Side-chain replacements in a minibinder for the nitrite reductase small subunit

The target was the small subunit of nitrite reductase (NAD(P)H): MNTHVKTPVWIDVGAVTDVPRRGARRVPSPQGDIAIFRTGDGDVFALMDKCPHKGGPLSEGIVHGRAVTCPLHAWNIDLATGEAMGADKGKGCAPVVALRVEDGRLLLSLDGNL

The starting design was a helical minibinder of 75 residues: SEEEEIERRAREHFKKLAPLSVRVAKRAKEKGKDEKETLREMRDSFRKRLKATSNPNLRAVHKKMIAFLERLIAQ

Here is the predicted structure of the unmutated complex.
Amino acid sequence: MNTHVKTPVWIDVGAVTDVPRRGARRVPSPQGDIAIFRTGDGDVFALMDKCPHKGGPLSEGIVHGRAVTCPLHAWNIDLATGEAMGADKGKGCAPVVALRVEDGRLLLSLDGNL
Amino acid sequence: SEEEEIERRAREHFKKLAPLSVRVAKRAKEKGKDEKETLREMRDSFRKRLKATSNPNLRAVHKKMIAFLERLIAQ
Repeated sequence: MNTHVKTPVWIDVGAVTDVPRRGARRVPSPQGDIAIFRTGDGDVFALMDKCPHKGGPLSEGIVHGRAVTCPLHAWNIDLATGEAMGADKGKGCAPVVALRVEDGRLLLSLDGNL
Repeated sequence: SEEEEIERRAREHFKKLAPLSVRVAKRAKEKGKDEKETLREMRDSFRKRLKATSNPNLRAVHKKMIAFLERLIAQ
């Protein structure tokens, strides 16, 4: 008999203000790099840093509205859902990483990748 | 001016995107793919996205990337 209770582990990865508005910050993890984005109005989102098309580094892309344009082929990725948008709708998604903000700190949960 | 700021941001983005596209095409060649065809795929995708967006910041960046990739393809 083998029963496990899985409790989310939240890891403090820095201040919200470390992420530039209309920009991103890359955080390494055992599952691959994570991109944390901050929109022009200050909302934050986290996706795996790998474009669903051909693996472009989304953290090096162009943040606009609530989307990021991949630097390699200019796919637009929705920051909230990780889904490709517009002409590429339905063709793939970048996995969303659980993110919370507490007292100006960014907290990531990596156990959702298990 | 607004146009000057758009151009400044586009140059900043271009300086980051252009070297990345070169590295990706060279790595594709190392894996047996045609380097120029990889560059054409990128250029065609930027062209498609240029037609699809009215965002002036994206349009400015996409135009620079298309021109850059066309020069590499022509070499």

The site combined the target's loop residues P57, P71, L72, H73 and A74 with its strand residues I62 and H64, alongside the charged R22, K54, E60 and D88. The binder's first helix lay against target P57, I62, P71 and L72, its second against L72 through A74, and its third against I62 and H64. All structures and outcomes here are computer predictions, untested by experiment.

Round 1 made the replacement R49K in the second helix, and predicted binding was greatly improved over the start. Arginine had packed against target A74, hydrogen-bonded to its backbone and formed a salt bridge with D88. Lysine gave up the hydrogen bond, kept the other contacts and also lay against target W75, which may have helped in this background. The variant became the current lead.

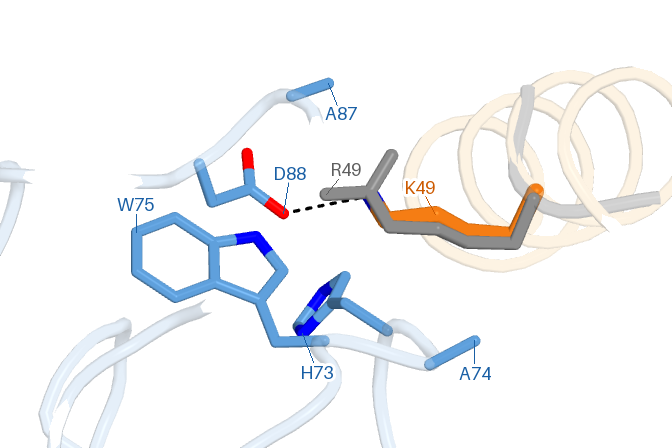
R49K, with the old side chain gray, the new one orange, and target A74, W75 and D88 blue. These views use one predicted model apiece and draw its polar contacts as dashes; the text goes by what most predictions agree on, which may be fewer bonds.

In round 2, F46Y+L58Y+H62Q seemed to diminish predicted affinity sharply. F46 had rested on target L72 and A74, and L58 on target I62 and H64, while binder H62 only grazed the site. The variant could not be placed reliably. The tyrosines may have brought hydroxyl groups into nonpolar contacts, but no single replacement could be blamed.

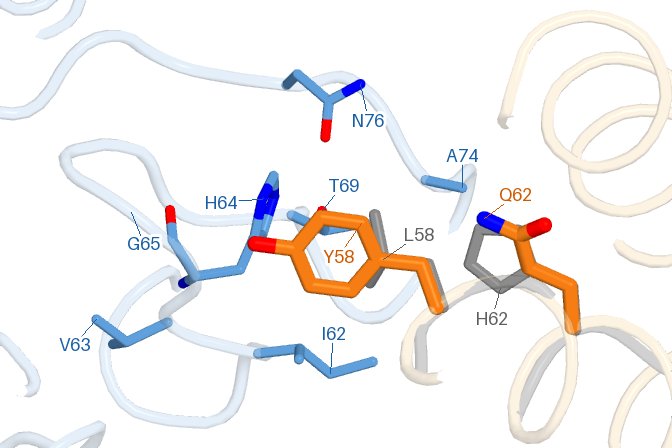
L58Y and H62Q, overlaid on the earlier pose, with target I62, H64, T69 and A74.

Round 3 tried L20Y+S45T+K49L, and judged against the current lead, its modelled hold was far looser. L20 had covered target P57, E60, P71 and L72, S45 had hydrogen-bonded to the target's H73 backbone, and K49 had paired with target D88. With all three altered, no dependable binding arrangement emerged.

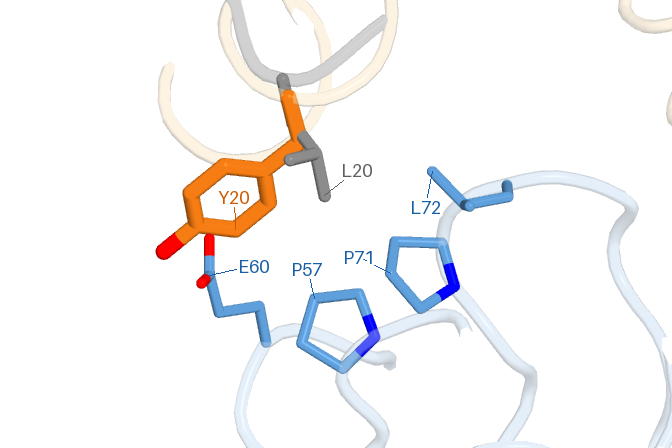
L20Y, overlaid on the earlier pose, with target P57, E60, P71 and L72.

Carrying S45T alone in round 4, the design was predicted to be a much weaker binder, with no well-defined position on the target. Threonine retains serine's hydroxyl but adds a methyl group on the beta carbon. That branch probably crowded target H73 or turned the hydroxyl away from its backbone.

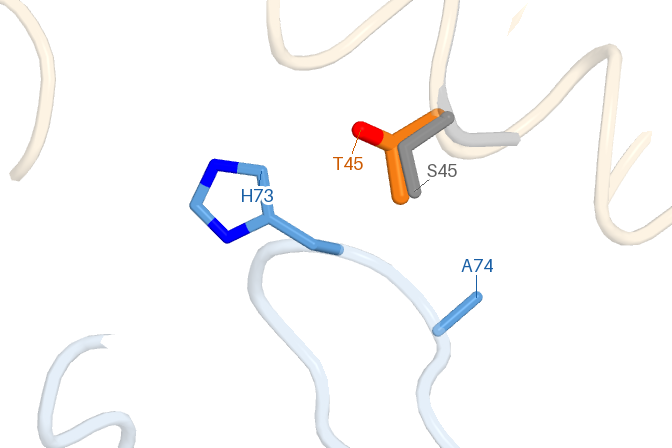
S45T, overlaid on the earlier pose, with target H73 and A74.

The round 5 variant, R9K+R23E+L58F, was expected to bind far less tightly, and its placement was uncertain. R9K preserved a positive charge near target R22, R23E reversed a charge that had paired with target E60, and L58F enlarged the side chain against target I62 and H64. Repulsion or crowding could each have contributed.

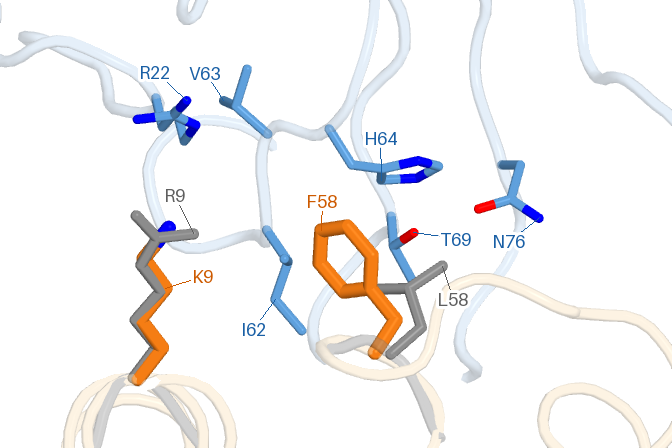
L58F and R9K, overlaid on the earlier pose, with target R22, I62 and H64.

Following K49V+N55H+L58S in round 6, the binder was computed to bind much more weakly. N55, in a binder loop, had only brushed target H64. No trustworthy complex was obtained, but valine could not pair with target D88, and serine offered little of leucine's nonpolar surface.

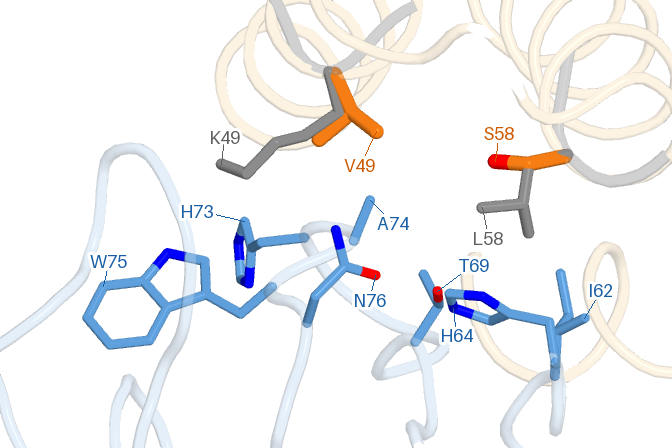
K49V and L58S, overlaid on the earlier pose, with target I62, H64, A74 and W75.

With I6E+L17M+M42Y in round 7, predicted binding was severely impaired. I6 had made no lasting contact, whereas L17 had leaned on target P71 and M42 on target H73. The variant found no convincing placement, so the contacts could not show which replacement mattered.

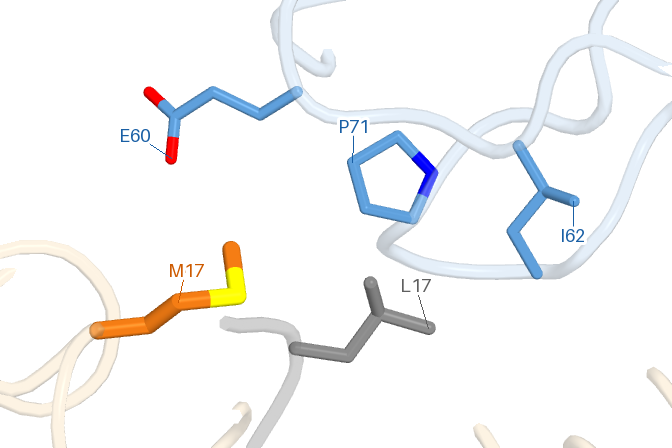
L17M, overlaid on the earlier pose, with target E60, I62 and P71.

In round 8, F46M+V61F+H62N appeared to lower computed affinity greatly. It removed the aromatic ring from against target L72 and A74, added a ring where valine had met target I62, and altered a marginal contact. The shapes may have matched less well, although the new geometry was too uncertain to tell.

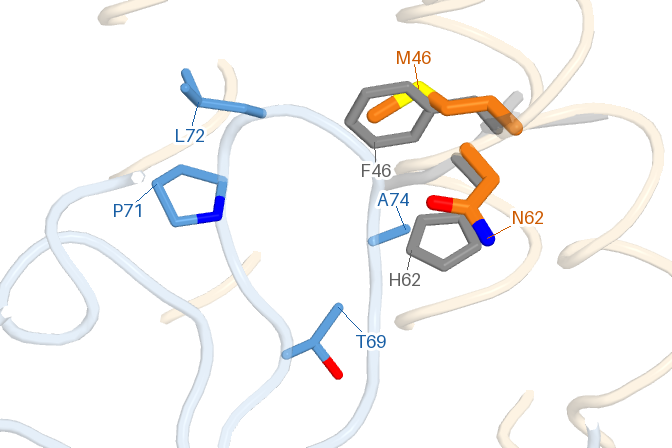
F46M and H62N, overlaid on the earlier pose, with target T69, L72 and A74.

Round 9 tested H13F, whose predicted grip was far looser than the current lead's. Histidine had sat against target I62, and phenylalanine might seem a natural partner for that residue, yet no reliable complex resulted. Histidine's smaller size or polar nitrogens may have mattered here.

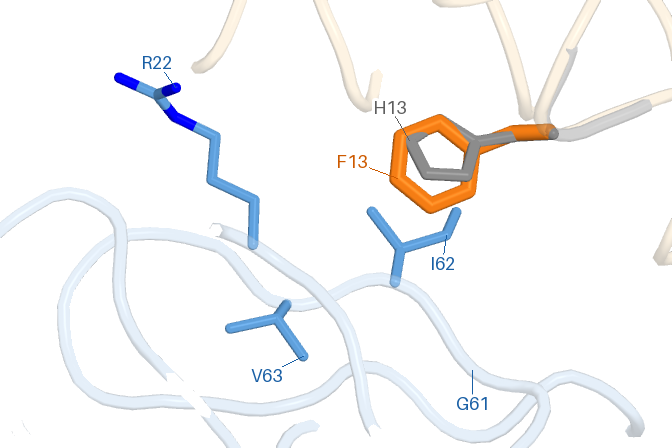
H13F, overlaid on the earlier pose, with target R22, G61 and I62.

Carrying K16R in round 10, the design was predicted to be a stronger binder. This first-helix lysine had lacked a steady partner, whereas arginine lay against target E60 and hydrogen-bonded to the backbones of E60 and G61. Its guanidinium group offers several hydrogen-bond donors, which plausibly suited those backbone carbonyls. K16R joined R49K in the current lead.

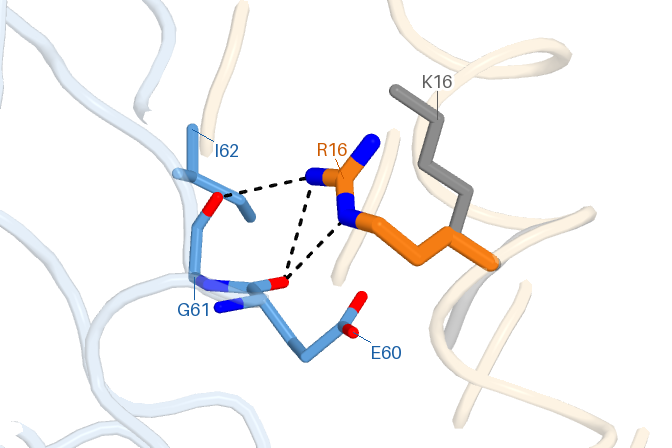
K16R with target E60, G61 and I62.

In round 11, the R16N variant was expected to bind much less tightly. Asparagine, short and uncharged, kept none of arginine's contacts with target E60 and G61, presumably for lack of reach. Binder R23 gained a salt bridge to target E60, which evidently did not compensate.

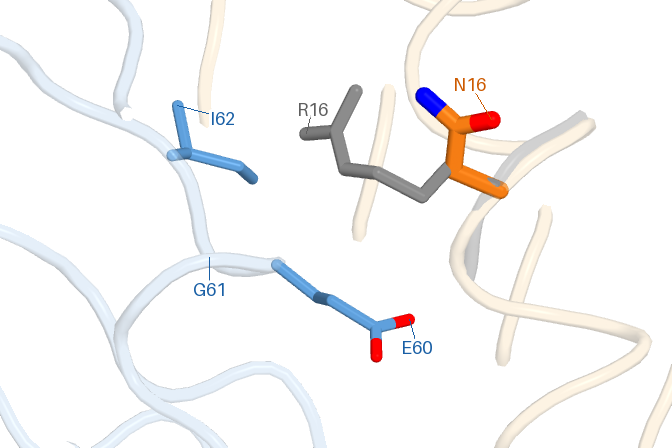
R16N with target E60, G61 and I62.

After F46S+K49V+L58I in round 12, modelled binding was far weaker. The binder sat differently on the target: S46 grazed target I62, V49 met target E60, and I58 lay on target P57, E60, P71 and L72. Losing both the aromatic ring and the charge from the second helix may have undone the original arrangement.

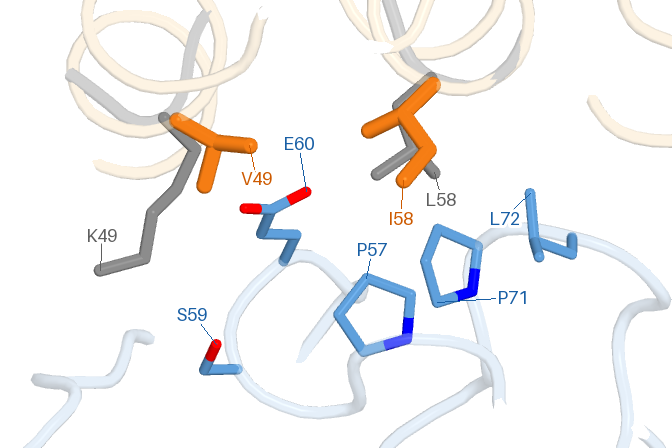
L58I and K49V, with the old binder overlaid on the new pose, beside target P57, E60, P71 and L72.

Carrying L17M+V24E+K49R in round 13, the binder was improved in predicted binding. M17 kept leucine's contact with target P71 and extended to I62, as a long, flexible side chain can. E24 lay against target L72, as valine had. R49 retained target A74 and D88 but lost W75. Elsewhere, binder R16 gave up its backbone hydrogen bonds and packing, and was left with a salt bridge to target E60.

The added methionine contact was one possible explanation, but none of the replacements was isolated. L17M had fared differently with other partners in round 7, and lysine had outperformed arginine at position 49 in round 1, so context probably mattered. All three entered the current lead.

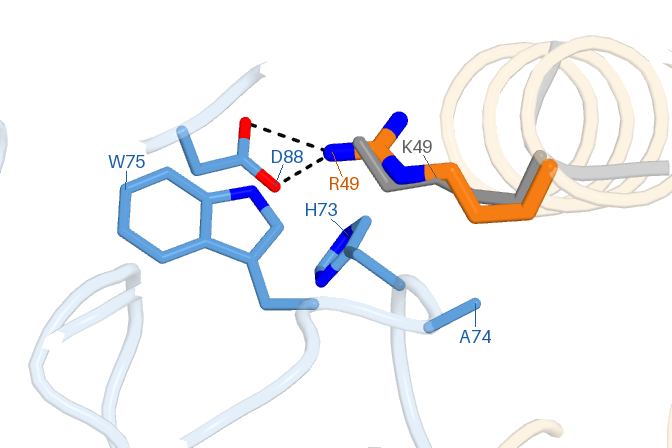
K49R with target H73, A74, W75 and D88.

In round 14, S21V seemed to leave predicted affinity about the same. Serine had skimmed target P71 and L72, and valine settled more fully against L72. The extra packing brought no clear benefit, and the replacement was not kept.

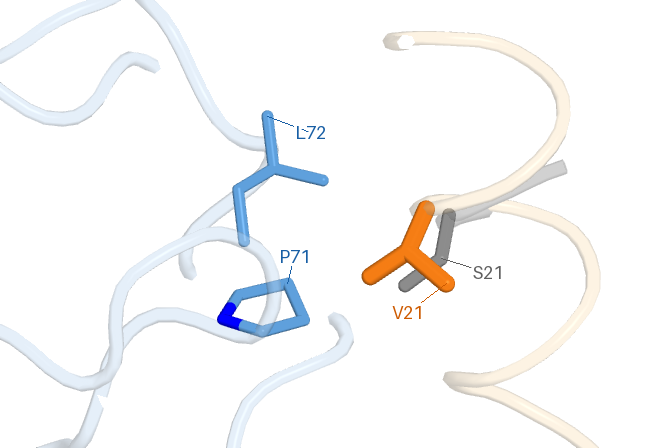
S21V with target P71 and L72.

Round 15 combined R16K+L20I+L58E, and its computed hold was far looser than the current lead's. K16 traded the salt bridge for packing against target E60 and a hydrogen bond to the G61 backbone, while binder R23 paired with E60. I20 lost target P57, and binder K48 approached the like-charged target K91. E58 merely brushed target H64 and N76, and neither it nor binder V61 packed against target I62. A charge at this nonpolar contact may have loosened the third helix, though the other replacements could have shared the responsibility.

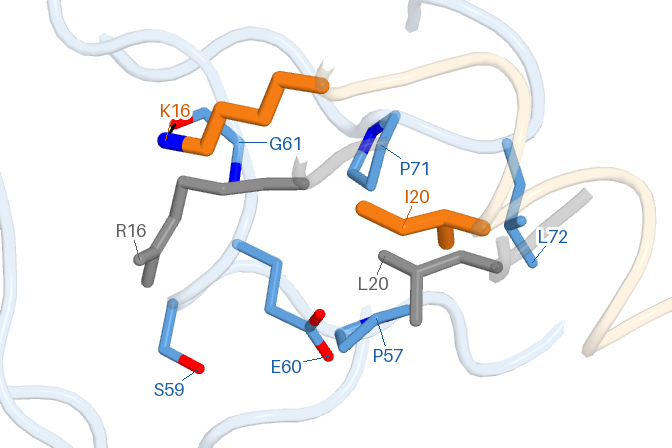
L20I and R16K with target P57, E60, G61 and P71.

Following L20K in round 16, the binder was predicted to bind much more weakly. Lysine still met target P57 and E60 but lost P71, and it formed no salt bridge with E60. Although binder R16 regained packing and a backbone hydrogen bond there, leucine's nonpolar fit against both prolines was apparently worth more.

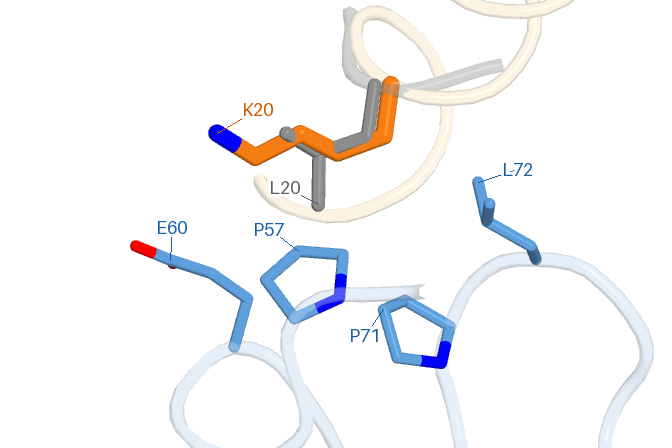
L20K with target P57, E60, P71 and L72.

The best design was therefore that of round 13, predicted to bind far better than the start. With position 49 back to arginine, it differed from the start by K16R+L17M+V24E: SEEEEIERRAREHFKRMAPLSVREAKRAKEKGKDEKETLREMRDSFRKRLKATSNPNLRAVHKKMIAFLERLIAQ

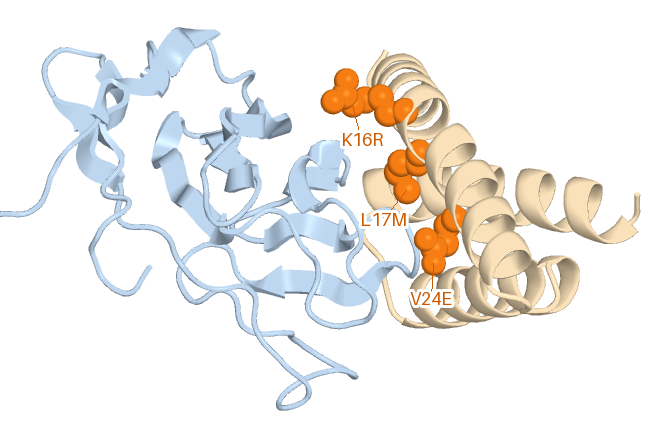
The final complex, with the target pale blue, the binder pale orange, and the side chains of K16R, L17M and V24E as orange spheres.

Overall, the predictions favored closely fitted, largely nonpolar packing: binder L20 on target P57 and P71, M17 on target I62 and P71, M42 on target H73, F46 on target L72 and A74, and L58 and V61 on target I62. Among these, only position 20 was tested alone. Around that packing, they favored histidine at binder position 13, an unbranched serine at 45 for the target's H73 backbone, arginine at 16 near target E60, and a long, positive side chain at 49 for target D88. Binder E41 paired with target K54 but was never varied. The predictions argued against phenylalanine at 13, asparagine at 16, lysine at 20 and threonine at 45 and, from combined replacements only, against removing the charge at 49 or replacing F46 or L58.